Nanobody design against a bacterial stress responsive A/B barrel domain protein

The surface covered by the nanobody was mostly helical, flanked by loop residues and part of a strand, and it mixed charged side chains with nonpolar ones.

Target sequence: MLKHIVMWRYKDGAEGKSPLEHAQWMKQNLEALVGVVPEILDLEYGIDQMSTPASYHGVLTVVVADAEALKRYANHPEHLKIVDYASRVTESRVVVDYTL

Starting nanobody: QVQLVETGGGLVQPGGSLRLSCAASGFTIENSYMGWARQVPGKGLEWVSYIYLMGVTKYQDSVKGRFTISRDNAKSTVYLQMNSLKPEDTAVYYCATRKYDFETDAASESWGQGTQVTVSS

All structures and outcomes here were computed, and none was checked by experiment. Positions are numbered sequentially along each chain, without an antibody numbering scheme. The starting nanobody, which could not be placed reliably on the target, served as the current lead at the outset.

1. Y to H at position 100, in CDR3, reduced predicted binding. Neither ring gave a dependable pose, so no contact explained the difference.

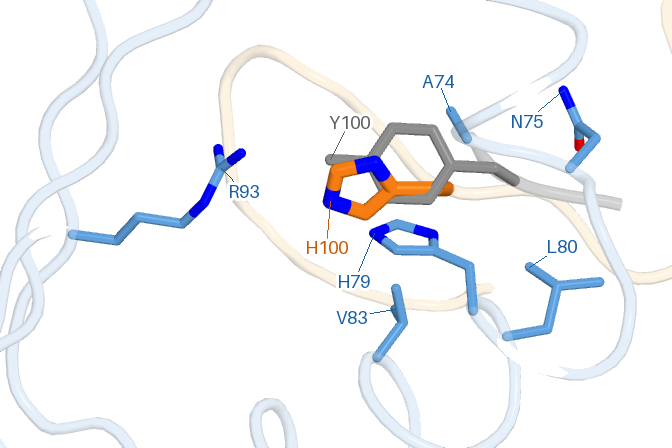
Y to H at position 100 beside target A74, N75, L80 and V83, with the old side chain gray, the new one orange and target residues blue. Each close-up shows one of several predicted models, with close polar atoms joined by dashes; a bond that most other predictions lack is treated as absent in the text.

2. L to I at position 53, in CDR2, together with R to L at position 98, in CDR3, came out behind in the prediction. The pose remained uncertain, and the two effects could not be separated.

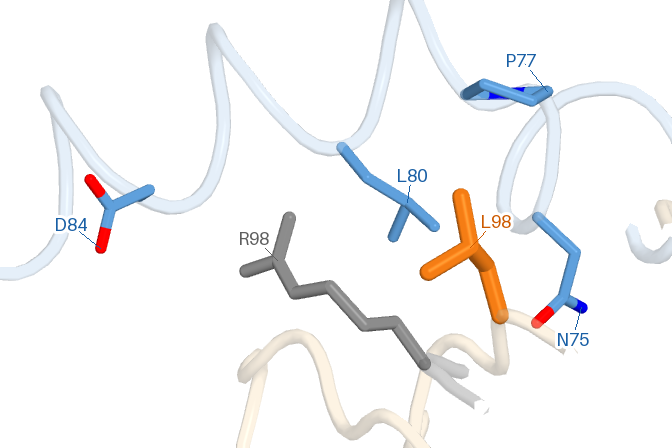
R to L at position 98 with target N75, P77, L80 and D84.

3. L to M at position 53 left predicted binding essentially unchanged and was not kept. With the complex still poorly defined, the more flexible side chain had no identifiable partner.

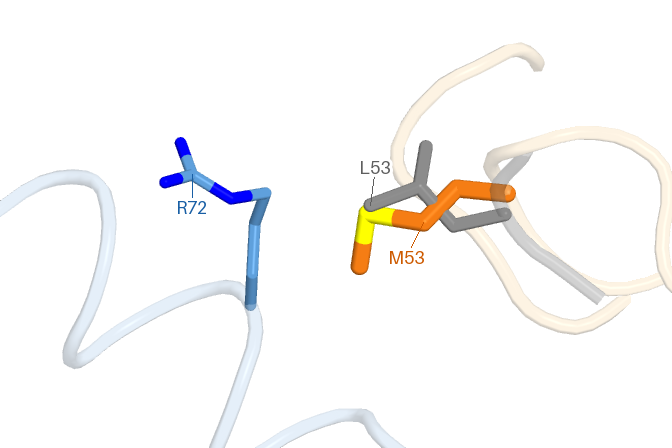
L to M at position 53 with target R72.

4. K to M at position 99 and Y to F at position 100 improved predicted binding, and this candidate became the current lead. A defined pose emerged: F100 rested against target A74 and V83 and hydrogen-bonded through its backbone to N75, while M99 grazed N75 and L80. Shedding a charge and a hydroxyl plausibly suited this largely nonpolar patch.

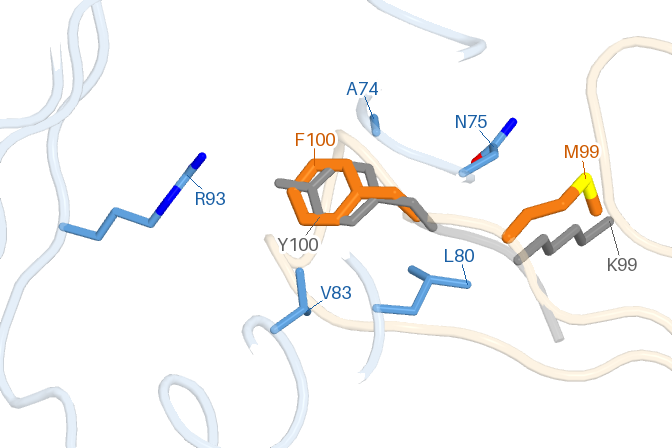
Y to F at position 100 and K to M at position 99 with target A74, N75, L80, V83 and R93.

5. F to M at position 102, in CDR3, sent computed binding sharply down. The ring had lain against target K71 and A74, and without it the pose became unreliable. A flexible chain apparently could not replace that flat surface.

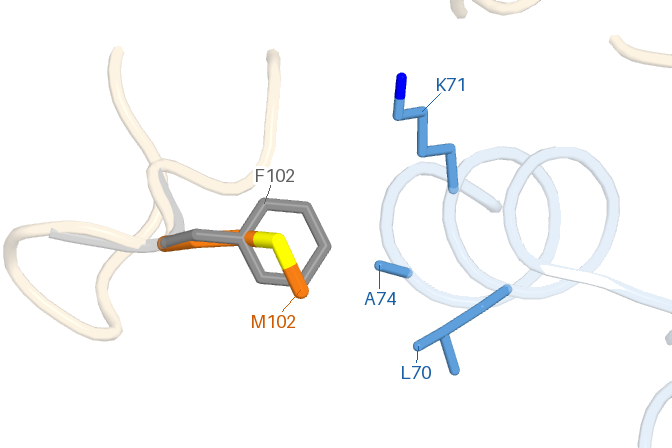
F to M at position 102 with target L70, K71 and A74.

6. L to M at position 53, now on the new background, greatly improved predicted binding and was carried forward. Leucine had touched only target R72; the longer methionine also reached N75 and H76. Binder N31 gained a hydrogen bond to R72 and S32 settled against N75, although Y52 left H76. The contrast with candidate 3 suggested that methionine helped only once CDR3 was anchored.

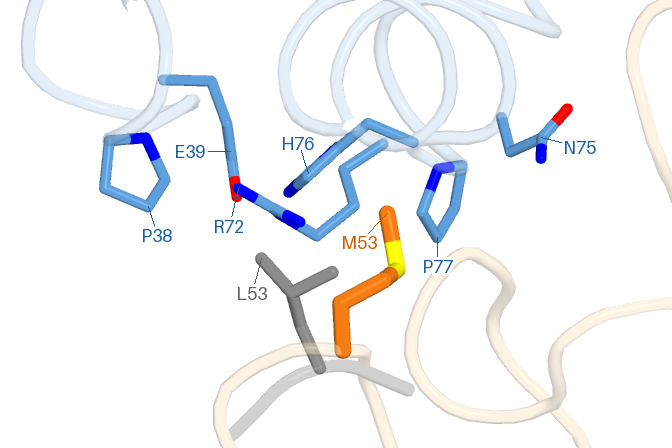
L to M at position 53 with target R72, N75, H76 and their neighbors.

7. Y to F at position 52, in CDR2, was expected to hurt binding. Both rings contacted target P77, but binder S32 lost its contact with N75. The hydroxyl may have supported the loop arrangement indirectly.

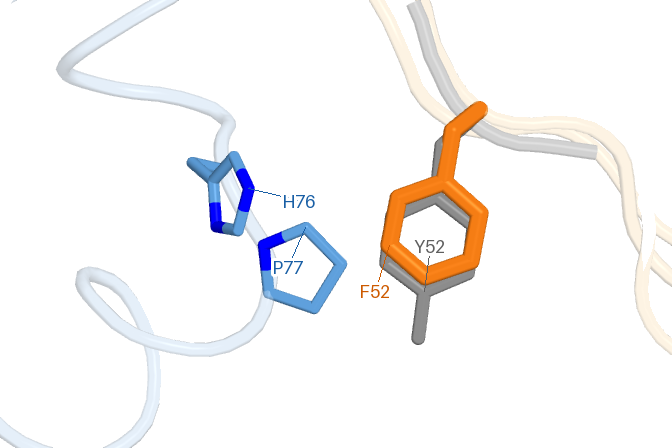
Y to F at position 52 with target H76 and P77.

8. Y to I at position 33, in CDR1, with Y to Q at position 52 was predicted to destabilize the complex severely. Both tyrosines had leaned on target P77, and replacing them together left no dependable pose. Rings often pack well on proline, but either mutation could have been responsible.

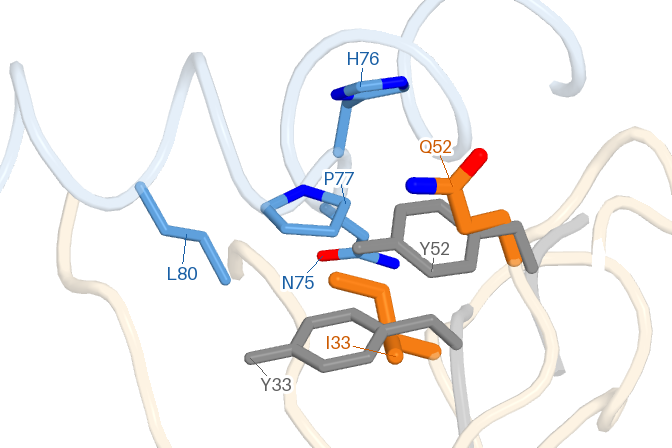
Y to I at position 33 and Y to Q at position 52, laid onto the earlier design's pose, with target N75, H76, P77 and L80.

9. Y to V at position 33 came out ahead in the prediction and became the current lead. Valine kept the contact with target P77, so a ring was unnecessary here. The smaller side chain may have fitted more easily, though no new contact accounted for the gain.

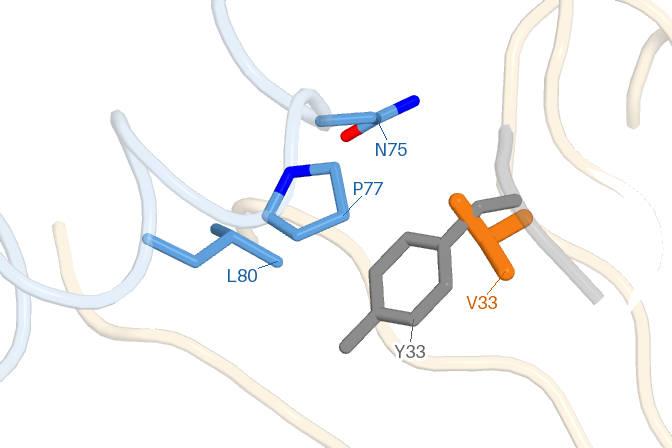
Y to V at position 33 with target N75, P77 and L80.

10. With M to D at position 53, computed binding went down. Aspartate gave up methionine's contacts with target R72 and H76 and lay against P38, close to E39. Lost packing and repulsion between the two acids probably outweighed binder Y52 regaining H76.

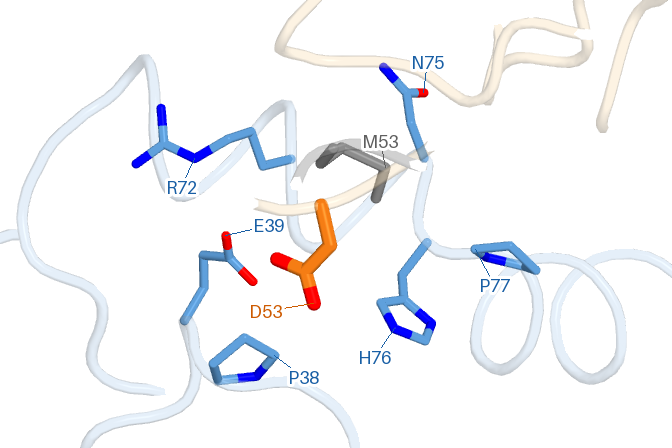
M to D at position 53 with target P38, E39, R72 and H76.

11. Y to F at position 52, this time alongside V33, strongly reduced predicted binding. Tyrosine had contacted target P77, whereas phenylalanine gave no reliable pose. The hydroxyl again seemed important, although no hydrogen bond to the target explained why.

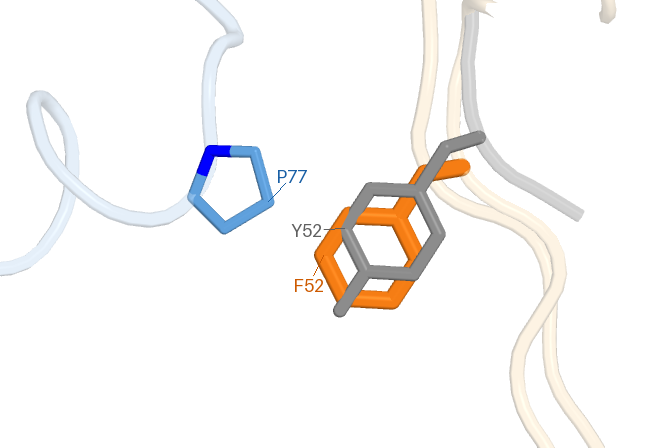
Y to F at position 52 with target P77.

12. R to I at position 98 fell far behind in the prediction. Arginine had lain along target L80 and formed a salt bridge with D84; with isoleucine, the pose became uncertain. A short, uncharged side chain presumably could not do both jobs.

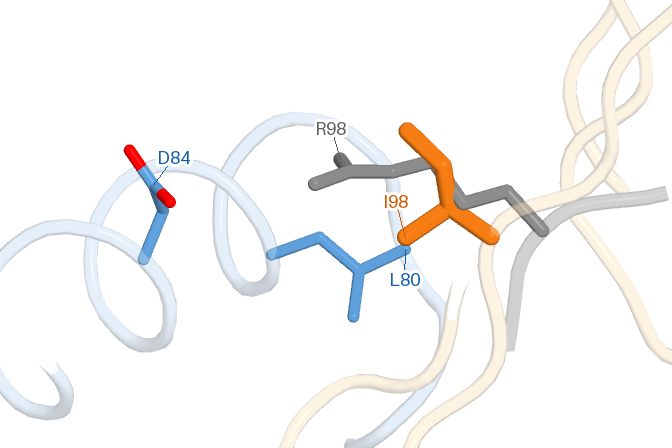
R to I at position 98 with target L80 and D84.

13. F to Y at position 100 drove computed binding steeply down. Tyrosine kept phenylalanine's contacts, added packing against target N75 and L80, and hydrogen-bonded to R93, while binder F102 gained contact with K71 and A74. However, binder N31 lost its hydrogen bonds to E68 and R72 and its packing on R72. Accommodating the hydroxyl may have shifted the nanobody at CDR1's expense.

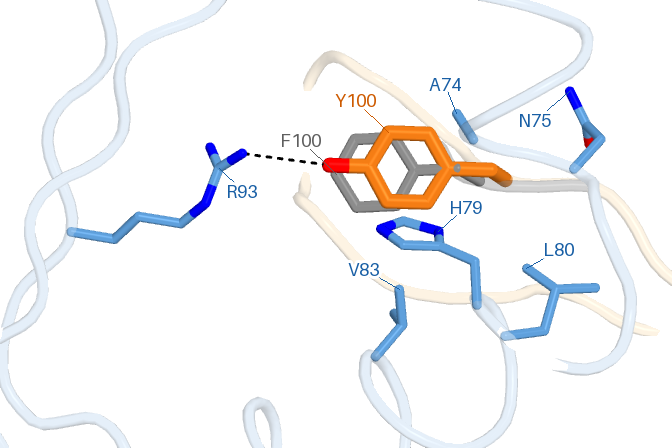
F to Y at position 100 with target A74, N75, L80, V83 and R93.

14. K to E at position 58, in CDR2, with D to A at position 105, in CDR3, was predicted to stabilize the complex, and both were kept. Position 58 had no lasting target contact in either form. Alanine still touched target R93 but gave up the salt bridge, while binder F102 gained K71 and A74 and Y52 left P77. Better seating of CDR3 may have helped, but neither mutation could be credited alone.

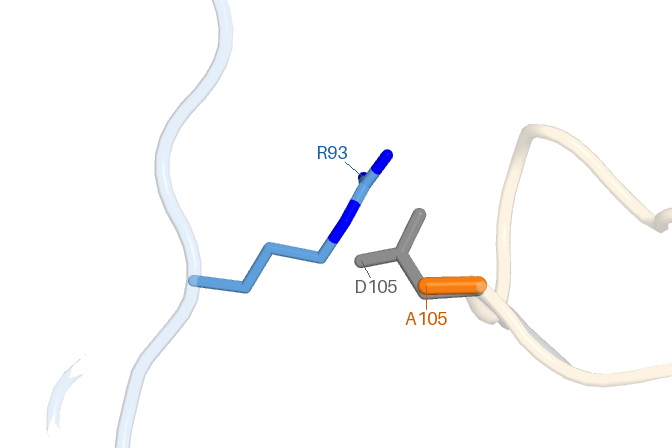
D to A at position 105 with target R93.

15. S to L at position 32 and V to P at position 33, both in CDR1, reduced predicted binding. Position 32 still touched target N75, and proline added N75 to the P77 contact. Binder Y52 regained P77, but M99 lost N75 and E30 came near target E68. Crowding around N75 and like-charge repulsion were possible causes.

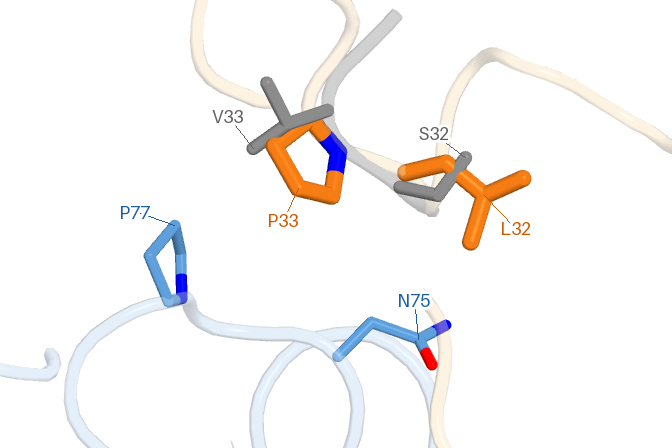
V to P at position 33 and S to L at position 32 with target N75 and P77.

16. T to N at position 28 with N to Y at position 31, both in CDR1, came out behind in the prediction. Position 28 lost a marginal contact with target E68. Y31 still engaged E68, K71 and N75 but lost the hydrogen bond and packing with R72; binder S32 also left N75, while Y52 regained P77. The compact asparagine seemed better suited to bridging E68 and R72.

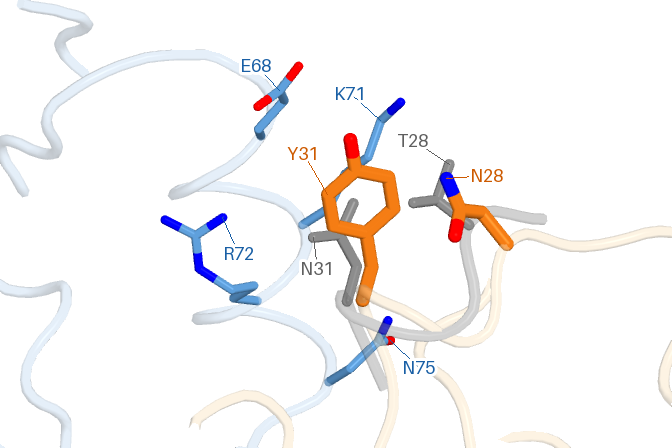
N to Y at position 31 and T to N at position 28 with target E68, K71, R72 and N75.

17. M to L at position 53 with M to R at position 99 was expected to hurt binding substantially. Leucine kept target R72 but lost H76, and arginine only brushed N75 and L80, where methionine had packed against N75. Although binder Y52 regained P77, the N31 hydrogen bond to R72 and the S32 contact disappeared. This largely reversed the gains of candidate 6, though arginine may have contributed.

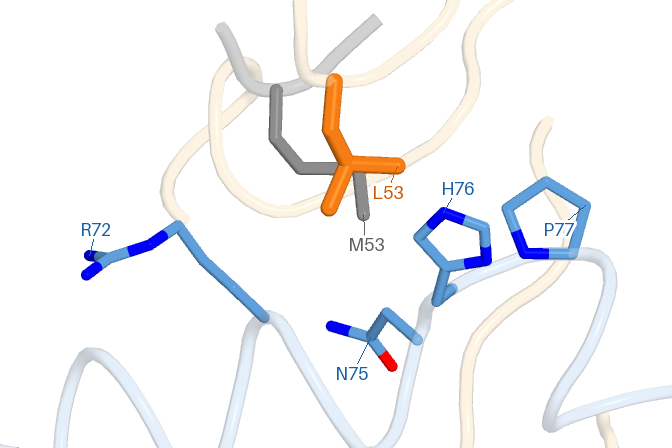
M to L at position 53 with target R72, N75, H76 and P77.

18. Computed binding dropped heavily with N to T at position 31 and R to S at position 98. Threonine kept the backbone bond to target N75 and packing on R72, but lost K71 and the hydrogen bonds to E68 and R72. Serine merely grazed N75 and L80, without the D84 salt bridge. Binder Y52 returned to P77, evidently too little to offset two weakened polar anchors.

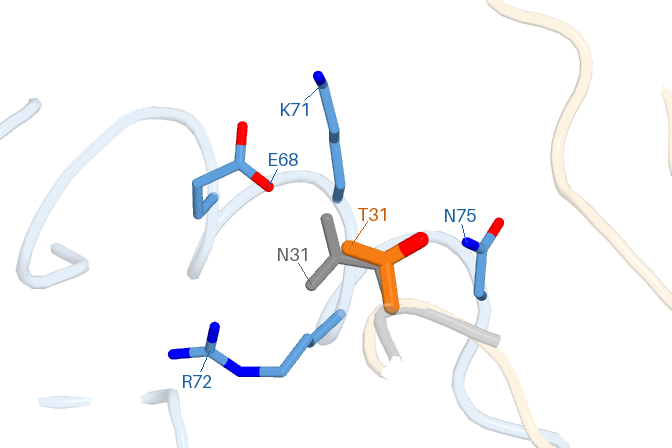
N to T at position 31 with target E68, K71, R72 and N75.

19. M to F at position 54, in CDR2, with A to D at position 105 greatly reduced predicted binding. Position 54 traded a faint contact with target E39 for packing on P38, and aspartate restored the R93 salt bridge. These apparent gains did not explain the loss, which could not be assigned to either mutation.

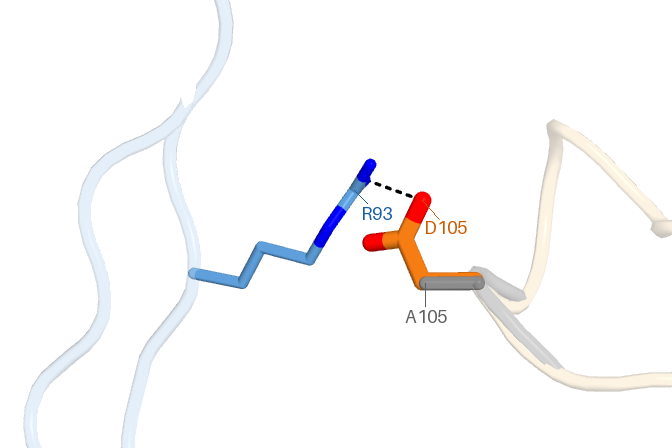
A to D at position 105 with target R93.

Candidate 14 was the best design overall, with a confidently modelled interface and predicted binding far above the start. It carried V33, M53, E58, M99, F100 and A105.

Final nanobody: QVQLVETGGGLVQPGGSLRLSCAASGFTIENSVMGWARQVPGKGLEWVSYIYMMGVTEYQDSVKGRFTISRDNAKSTVYLQMNSLKPEDTAVYYCATRMFDFETAAASESWGQGTQVTVSS

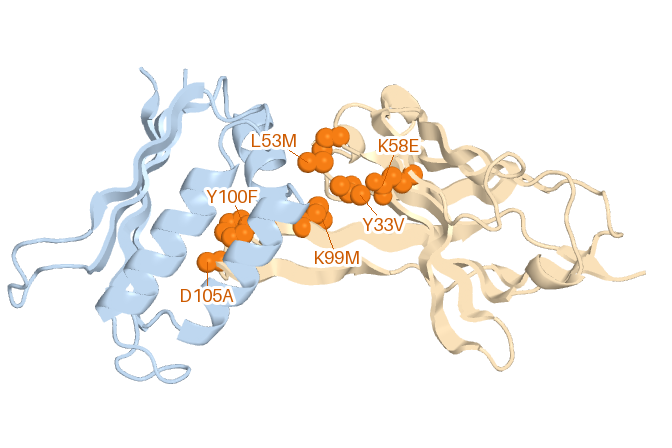
The final complex, with the target pale blue, the nanobody pale orange and side chains that differ from the start as orange spheres.

The predictions favored a nonpolar center held between two polar anchors. In the center, binder F100 covered target A74 and V83, F102 covered L70, K71 and A74, and the long, uncharged M53 reached R72 and H76. Binder S32 and M99 met target N75, and a small V33 sufficed against P77. As anchors, binder N31 hydrogen-bonded to target E68, R72 and N75, while R98 lay along L80 and paired with D84. Y52 was best kept despite having no steady contact in the final model. A105 sat against target R93, although its benefit, like that of E58, was never isolated.

The predictions disfavored replacing either anchor, a polar ring at position 100, losing the ring at 102 or the hydroxyl at 52, and an acid at 53 near target E39. They also gave no reason to pursue polar bonds to target R93, since both candidates that added one fell far behind.